Redesigning a minibinder against a DUF3303 protein

The target is a DUF3303 domain-containing protein from Actinomycetota.

Target sequence: MLFHITHTHDEHTCPAHNDEVMSKTFAIVVDTLKENVNEVLGAWVDPPGHQFFFVVDADDTAQIFAGLFPVFDVGTAQVKPVGDFAAMMELRKELTS

Starting binder sequence: QSPEERVEEFAEAAEELEETGSSARYFMRLSFPDPDDPGEEEEYDFELFRENGHLFLRIVHDGNAIEMETPAEEVEKVVEVVVEWAEARQ

Every structure and outcome described here is a computed prediction, with no binding measurements behind it.

Trial 1, Asn64Gln/Glu74Leu in the binder, is predicted to destabilize the complex severely. In the starting design, our first baseline, Asn64 hydrogen-bonds to the backbone of target Asp73 and Gly75, and Glu74 to target Thr61. Glutamine lengthens the amide's reach, and leucine's side chain cannot hydrogen-bond. The variant cannot be placed reliably on the target, so its contacts are unknown.

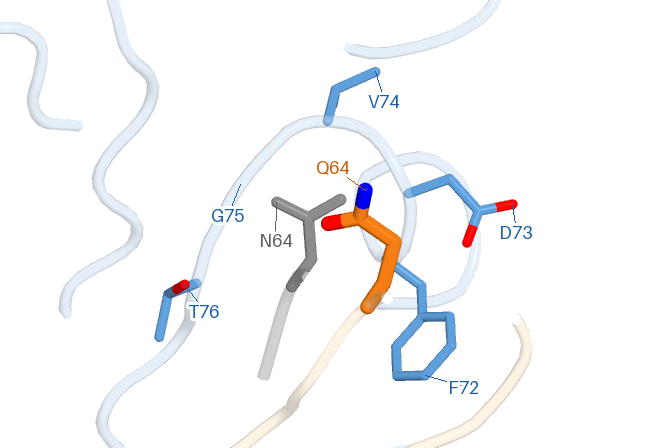
Asn64Gln near target Phe72 through Thr76, with the old side chain gray, the new one orange and target residues blue. Only one of the repeated predictions is pictured each time, with dashes for its possible hydrogen bonds; the text goes by what most predictions agree on, which may be fewer bonds.

Trial 2, His61Ser/Thr70Leu, is predicted to be tolerated, leaving the baseline in place. On binder strand 3, serine keeps histidine's contact with target Phe72 but drops its hydrogen bond to target Asp73, suggesting that bond is dispensable. At loop position 70, leucine rests against target Thr61 as threonine does.

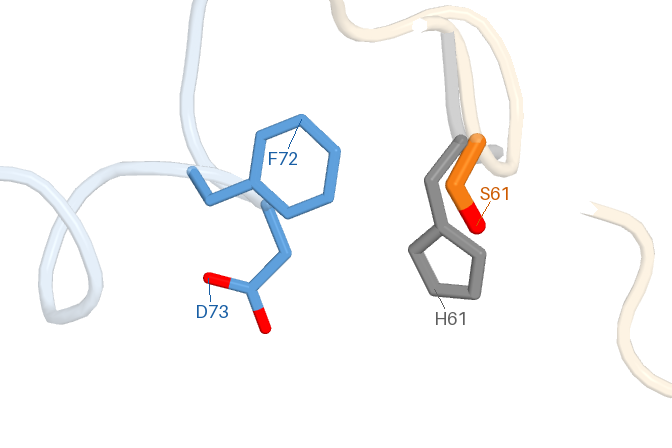
His61Ser beside target Phe72 and Asp73.

In trial 3, Ile66Glu/Arg89Gln is predicted to be damaging. Ile66, on binder strand 4, nestles among target Phe65, Leu68, Phe72 and Ala77. Glutamate keeps only the phenylalanines, and a charge in this oily patch is probably costly. Binder Asn64 also loses its bond to target Gly75, while position 89 gives up a glancing contact with target Asp73.

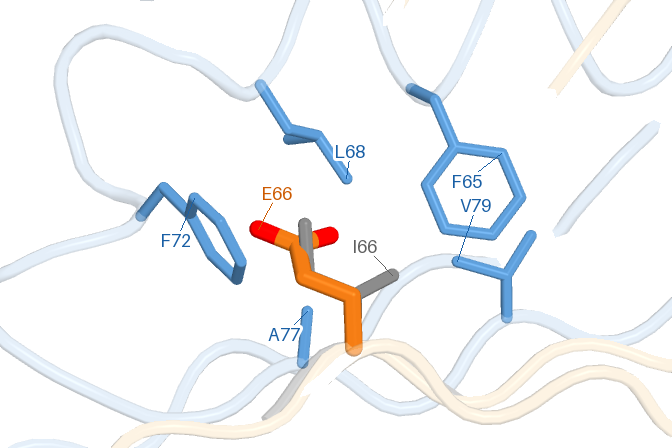
Ile66Glu among target Phe65, Leu68, Phe72, Ala77 and Val79.

Trial 4, Tyr44Met/Glu69Asp, is predicted to be neutral and is not kept. On binder strand 2, methionine only grazes target Phe72, where tyrosine packs against it. Aspartate preserves position 69's backbone pairing with target Val79 and contact with target Pro81, which apparently survive a shorter side chain.

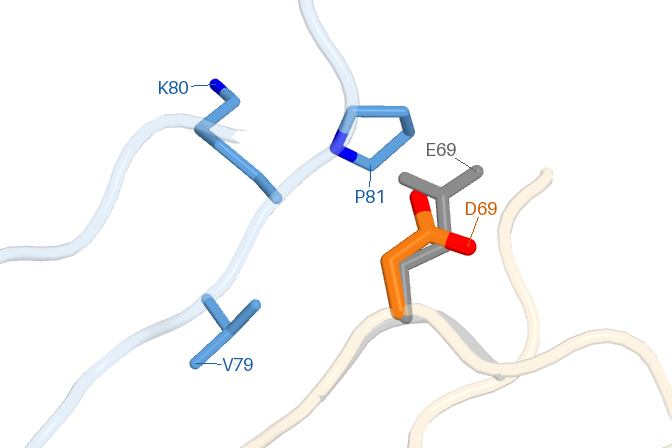
Glu69Asp beside target Val79, Lys80 and Pro81.

Glu74Asp/Val78Phe, trial 5, is predicted to destabilize the complex. Both sites lie on binder helix 2. The shorter acid loses its hold on target Asp60 and Thr61, while position 78 trades target Ala62 for Phe65 and still touches target Thr61. The bulky ring may keep the acid from seating.

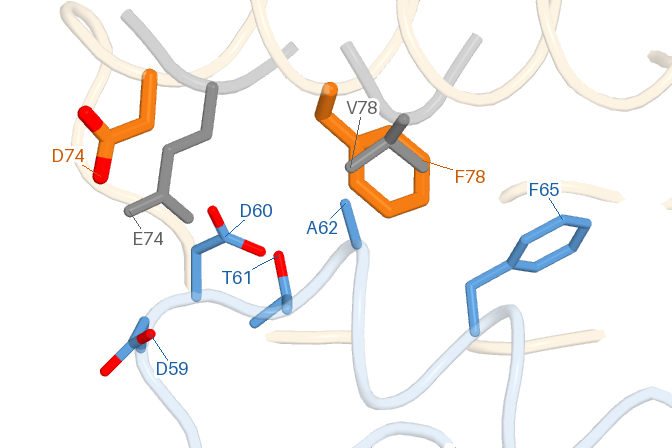
Val78Phe and Glu74Asp with target Asp60, Thr61, Ala62 and Phe65.

Trial 6, Glu67Leu/Met68Tyr, is predicted to be highly damaging. Leucine retains strand 4's backbone pairing and adds contact with target Gln78. Tyrosine keeps methionine's partners, target Thr61, Phe65 and Val79, and hydrogen-bonds to that phenylalanine's backbone. But binder Ile59 loses target Phe72 and binder Ile66 loses target Leu68, so the rigid ring may disturb nearby packing.

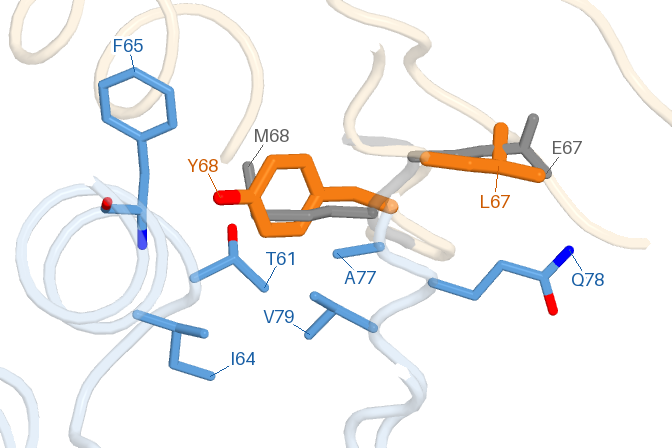
Met68Tyr and Glu67Leu with target Thr61, Phe65, Gln78 and Val79.

In trial 7, Glu67Arg/Lys77Glu is predicted to destabilize the complex. Lys77 on binder helix 2 forms a salt bridge with target Asp60, and glutamate replaces that attraction with likely repulsion. Arginine maintains position 67's backbone bonds, although binder Glu69 loses its pairing with target Val79.

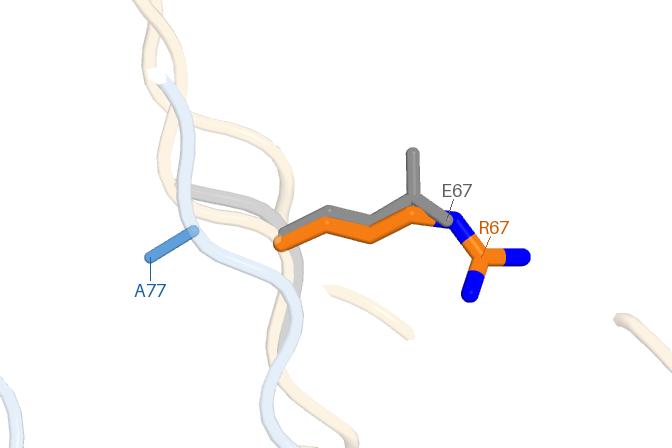
Glu67Arg beside target Ala77.

Trial 8, Glu69Phe/Glu74Lys, is predicted to be damaging. Phenylalanine adds contact with target Phe3 and a backbone hydrogen bond to target Thr61. Lysine gains a salt bridge to target Asp60 but forfeits glutamate's bonds to target Thr61. Those bonds may be worth more than the additions, even though binder Thr70 now bonds to the same threonine.

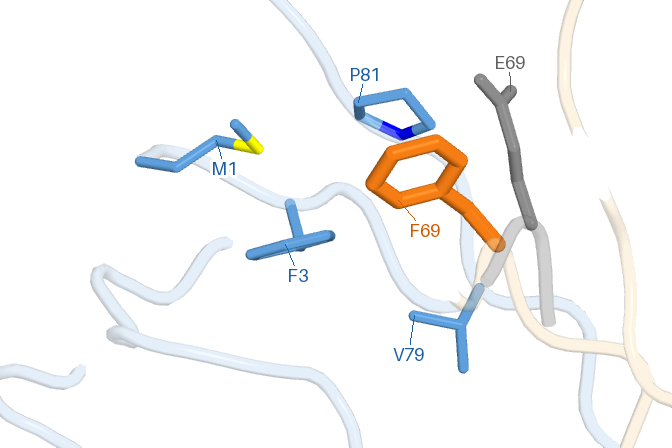
Glu69Phe with target Met1, Phe3, Val79 and Pro81.

His61Tyr/Ala65Thr, trial 9, is predicted to destabilize the complex. Tyrosine touches target Phe72 and Asp73 without histidine's hydrogen bond, while threonine keeps alanine's backbone bonds and leans on target Thr76. Serine gives up the same bond harmlessly in trial 2, so the contacts offer no clear explanation.

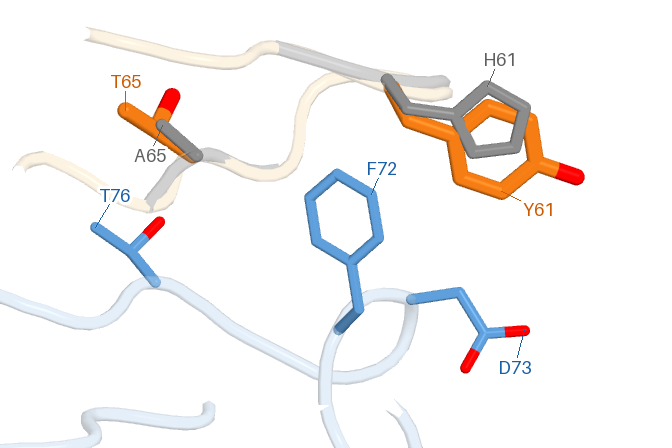
Ala65Thr and His61Tyr with target Phe72, Asp73 and Thr76.

Trial 10, Val60Ser/Arg89Gln, is predicted to stabilize the complex and becomes the baseline. On binder strand 3, serine brushes target Phe72, whereas valine has no consistent partner. On helix 2, glutamine loses arginine's faint contact with target Asp73. These marginal changes do not explain the gain.

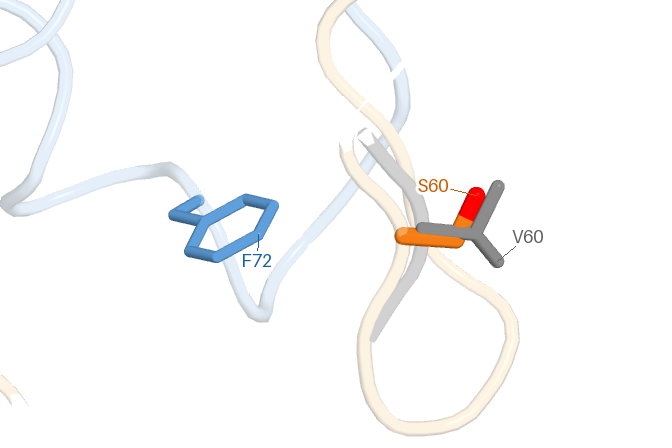
Val60Ser near target Phe72.

In trial 11, Glu69Gln/Ala86Tyr is predicted to be advantageous, and both substitutions carry forward. Glutamine removes a charge while keeping target Val79 and Pro81 as partners. Neither residue at 86 engages the target steadily. Binder Val78 gains target Phe65 and binder Val81 gains target Ala62, although binder Ala65 and Thr70 lose contacts. Helix 2 may settle differently, but neither substitution can be credited alone.

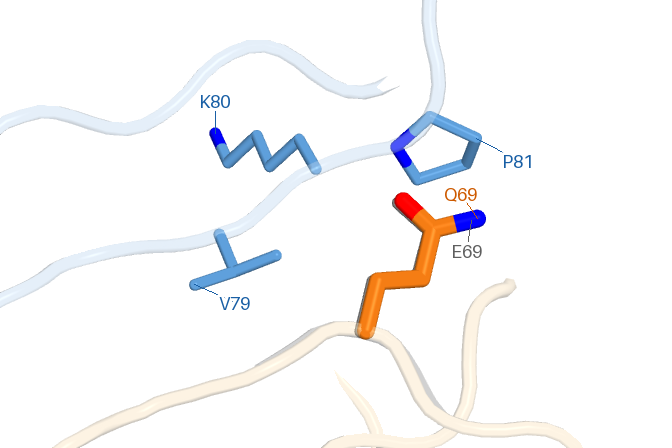
Glu69Gln beside target Val79, Lys80 and Pro81.

Trial 12, Met68Leu/Glu74Lys, is predicted to destabilize the complex sharply. Leucine holds target Phe65 and Val79 but loses target Thr61. Lysine again swaps hydrogen bonds to that threonine for a salt bridge with target Asp60. Binder Val78 also leaves the threonine, and new contacts from binder Thr70 seem insufficient to compensate.

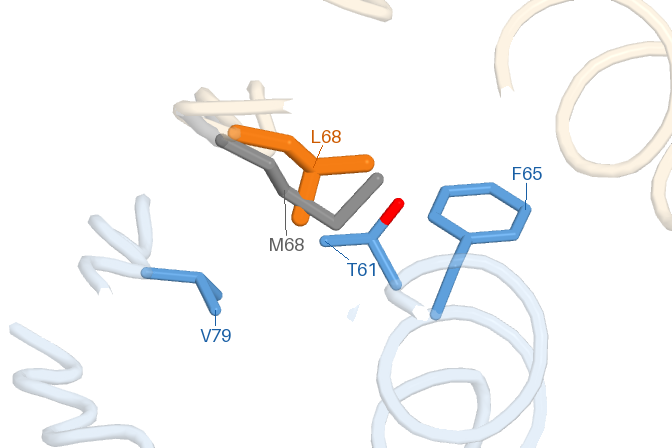
Met68Leu with target Thr61, Phe65 and Val79.

Phe56Tyr/Met68Val, trial 13, is predicted to be damaging. On binder strand 3, tyrosine loses phenylalanine's contact with target Lys80. Valine touches the same residues as methionine, but its short, branched side chain may fill the space less well. Binder Val81 also separates from target Ala62 and Phe65.

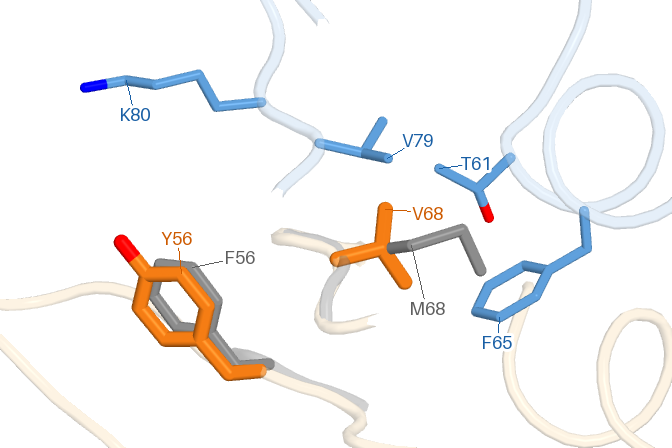
Met68Val and Phe56Tyr with target Thr61, Phe65, Val79 and Lys80.

Trial 14, Phe56Val/Ala65Ile, is predicted to be tolerated, and the baseline stands. Isoleucine adds backbone pairing with target Gly75 and packing against target Thr76, while binder Ile66 loses target Leu68. Position 56 again lets go of target Lys80, now without a net penalty, which points tentatively to Met68Val as the problem in trial 13.

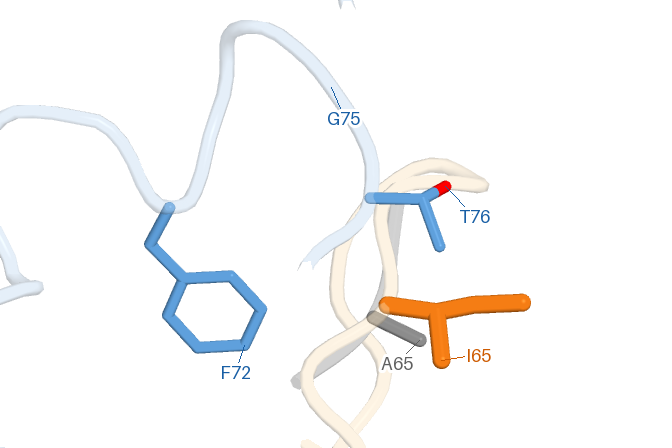
Ala65Ile beside target Phe72, Gly75 and Thr76.

In trial 15, Ile59Val/Trp85Leu is predicted to stabilize the complex and joins the baseline. On binder strand 3, valine retains target Phe65 and Phe72. On helix 2, tryptophan contacts only target Phe69, whereas leucine also reaches target Phe65 and Ala66. Binder Gln89 now meets target Phe69, though binder Val78 and Val81 shed some packing. The smaller hydrophobic side chains may let this end of the helix fit more closely.

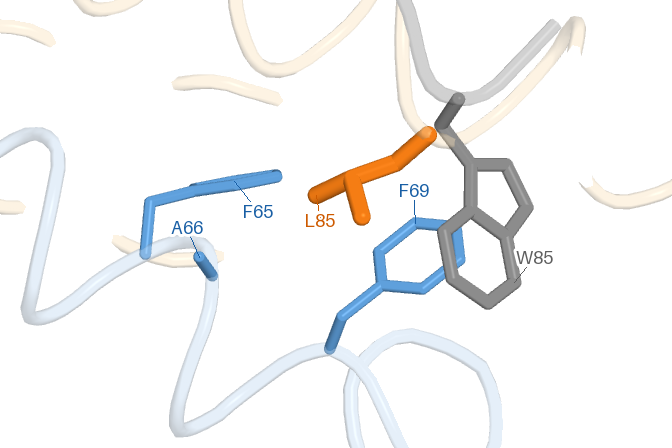
Trp85Leu with target Phe65, Ala66 and Phe69.

Trial 16, Ala65Gln/Glu74Tyr, is predicted to be damaging. Glutamine adds the same contacts as the tolerated isoleucine of trial 14. Tyrosine bonds to the backbone of target Asp59 but abandons glutamate's bonds to target Thr61, making it the likelier cause. Binder Leu85 also loses target Ala66.

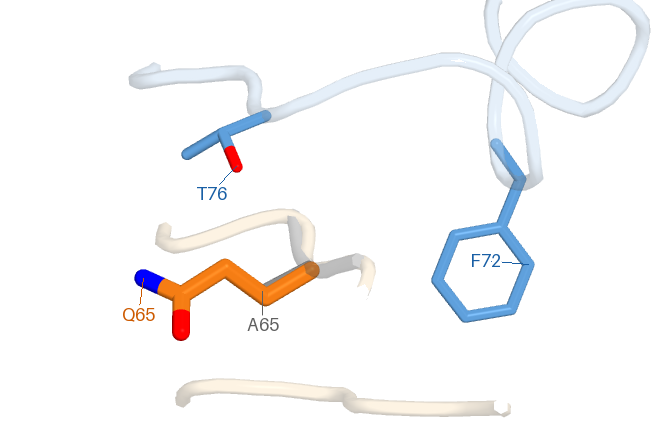
Ala65Gln near target Phe72 and Thr76.

Ser60Glu/Glu74Asp, trial 17, is predicted to make little difference and is not adopted. Position 60 still just skims target Phe72. Aspartate sits near the like charge of target Asp60, and binder Lys77 loses packing. Unlike in trial 5, however, the hydrogen bonds to target Thr61 survive, suggesting that either acid serves if it can reach.

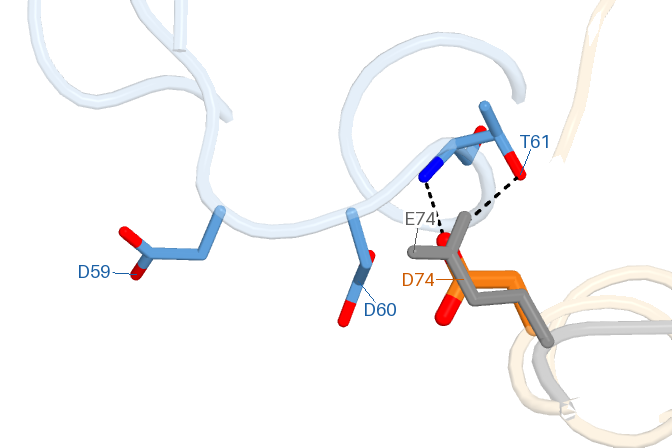
Glu74Asp beside target Asp59, Asp60 and Thr61.

The best design is that of trial 15, carrying Ile59Val/Val60Ser/Glu69Gln/Trp85Leu/Ala86Tyr/Arg89Gln. It is predicted to be far better than the start, with a confidently modelled interface.

Final binder sequence: QSPEERVEEFAEAAEELEETGSSARYFMRLSFPDPDDPGEEEEYDFELFRENGHLFLRVSHDGNAIEMQTPAEEVEKVVEVVVELYEAQQ

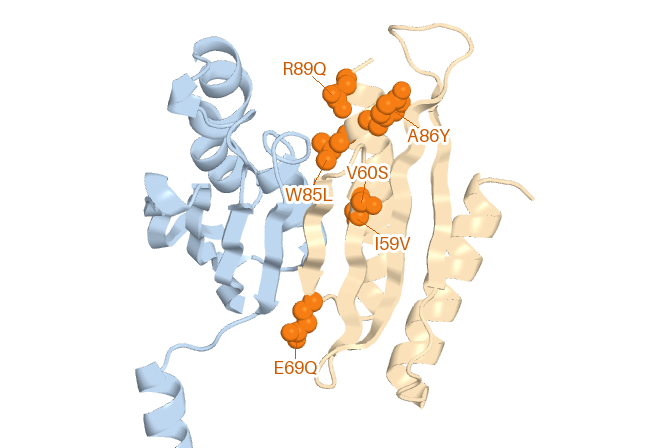
The final complex, with the target pale blue, the binder pale orange and side chains that differ from the start as orange spheres.

The predictions favor a binder that pairs the backbone of positions 65, 67 and 69 with target Ala77 and Val79, and covers target Phe65, Phe69 and Phe72 with moderately sized hydrophobic side chains. Binder Val59, Ile66, Met68, Val82 and Leu85 supply that cover. Around it, they favor an acid at 74 that hydrogen-bonds to target Thr61, lysine at 77 opposite target Asp60, and keeping Asn64 against the target loop at Asp73 and Gly75.

They disfavor designs with a charge at binder position 66, a replacement for Met68, a nonacidic residue at 74, an acid at 77 or a large ring at 78. Because the substitutions come in pairs, each of these preferences remains an inference.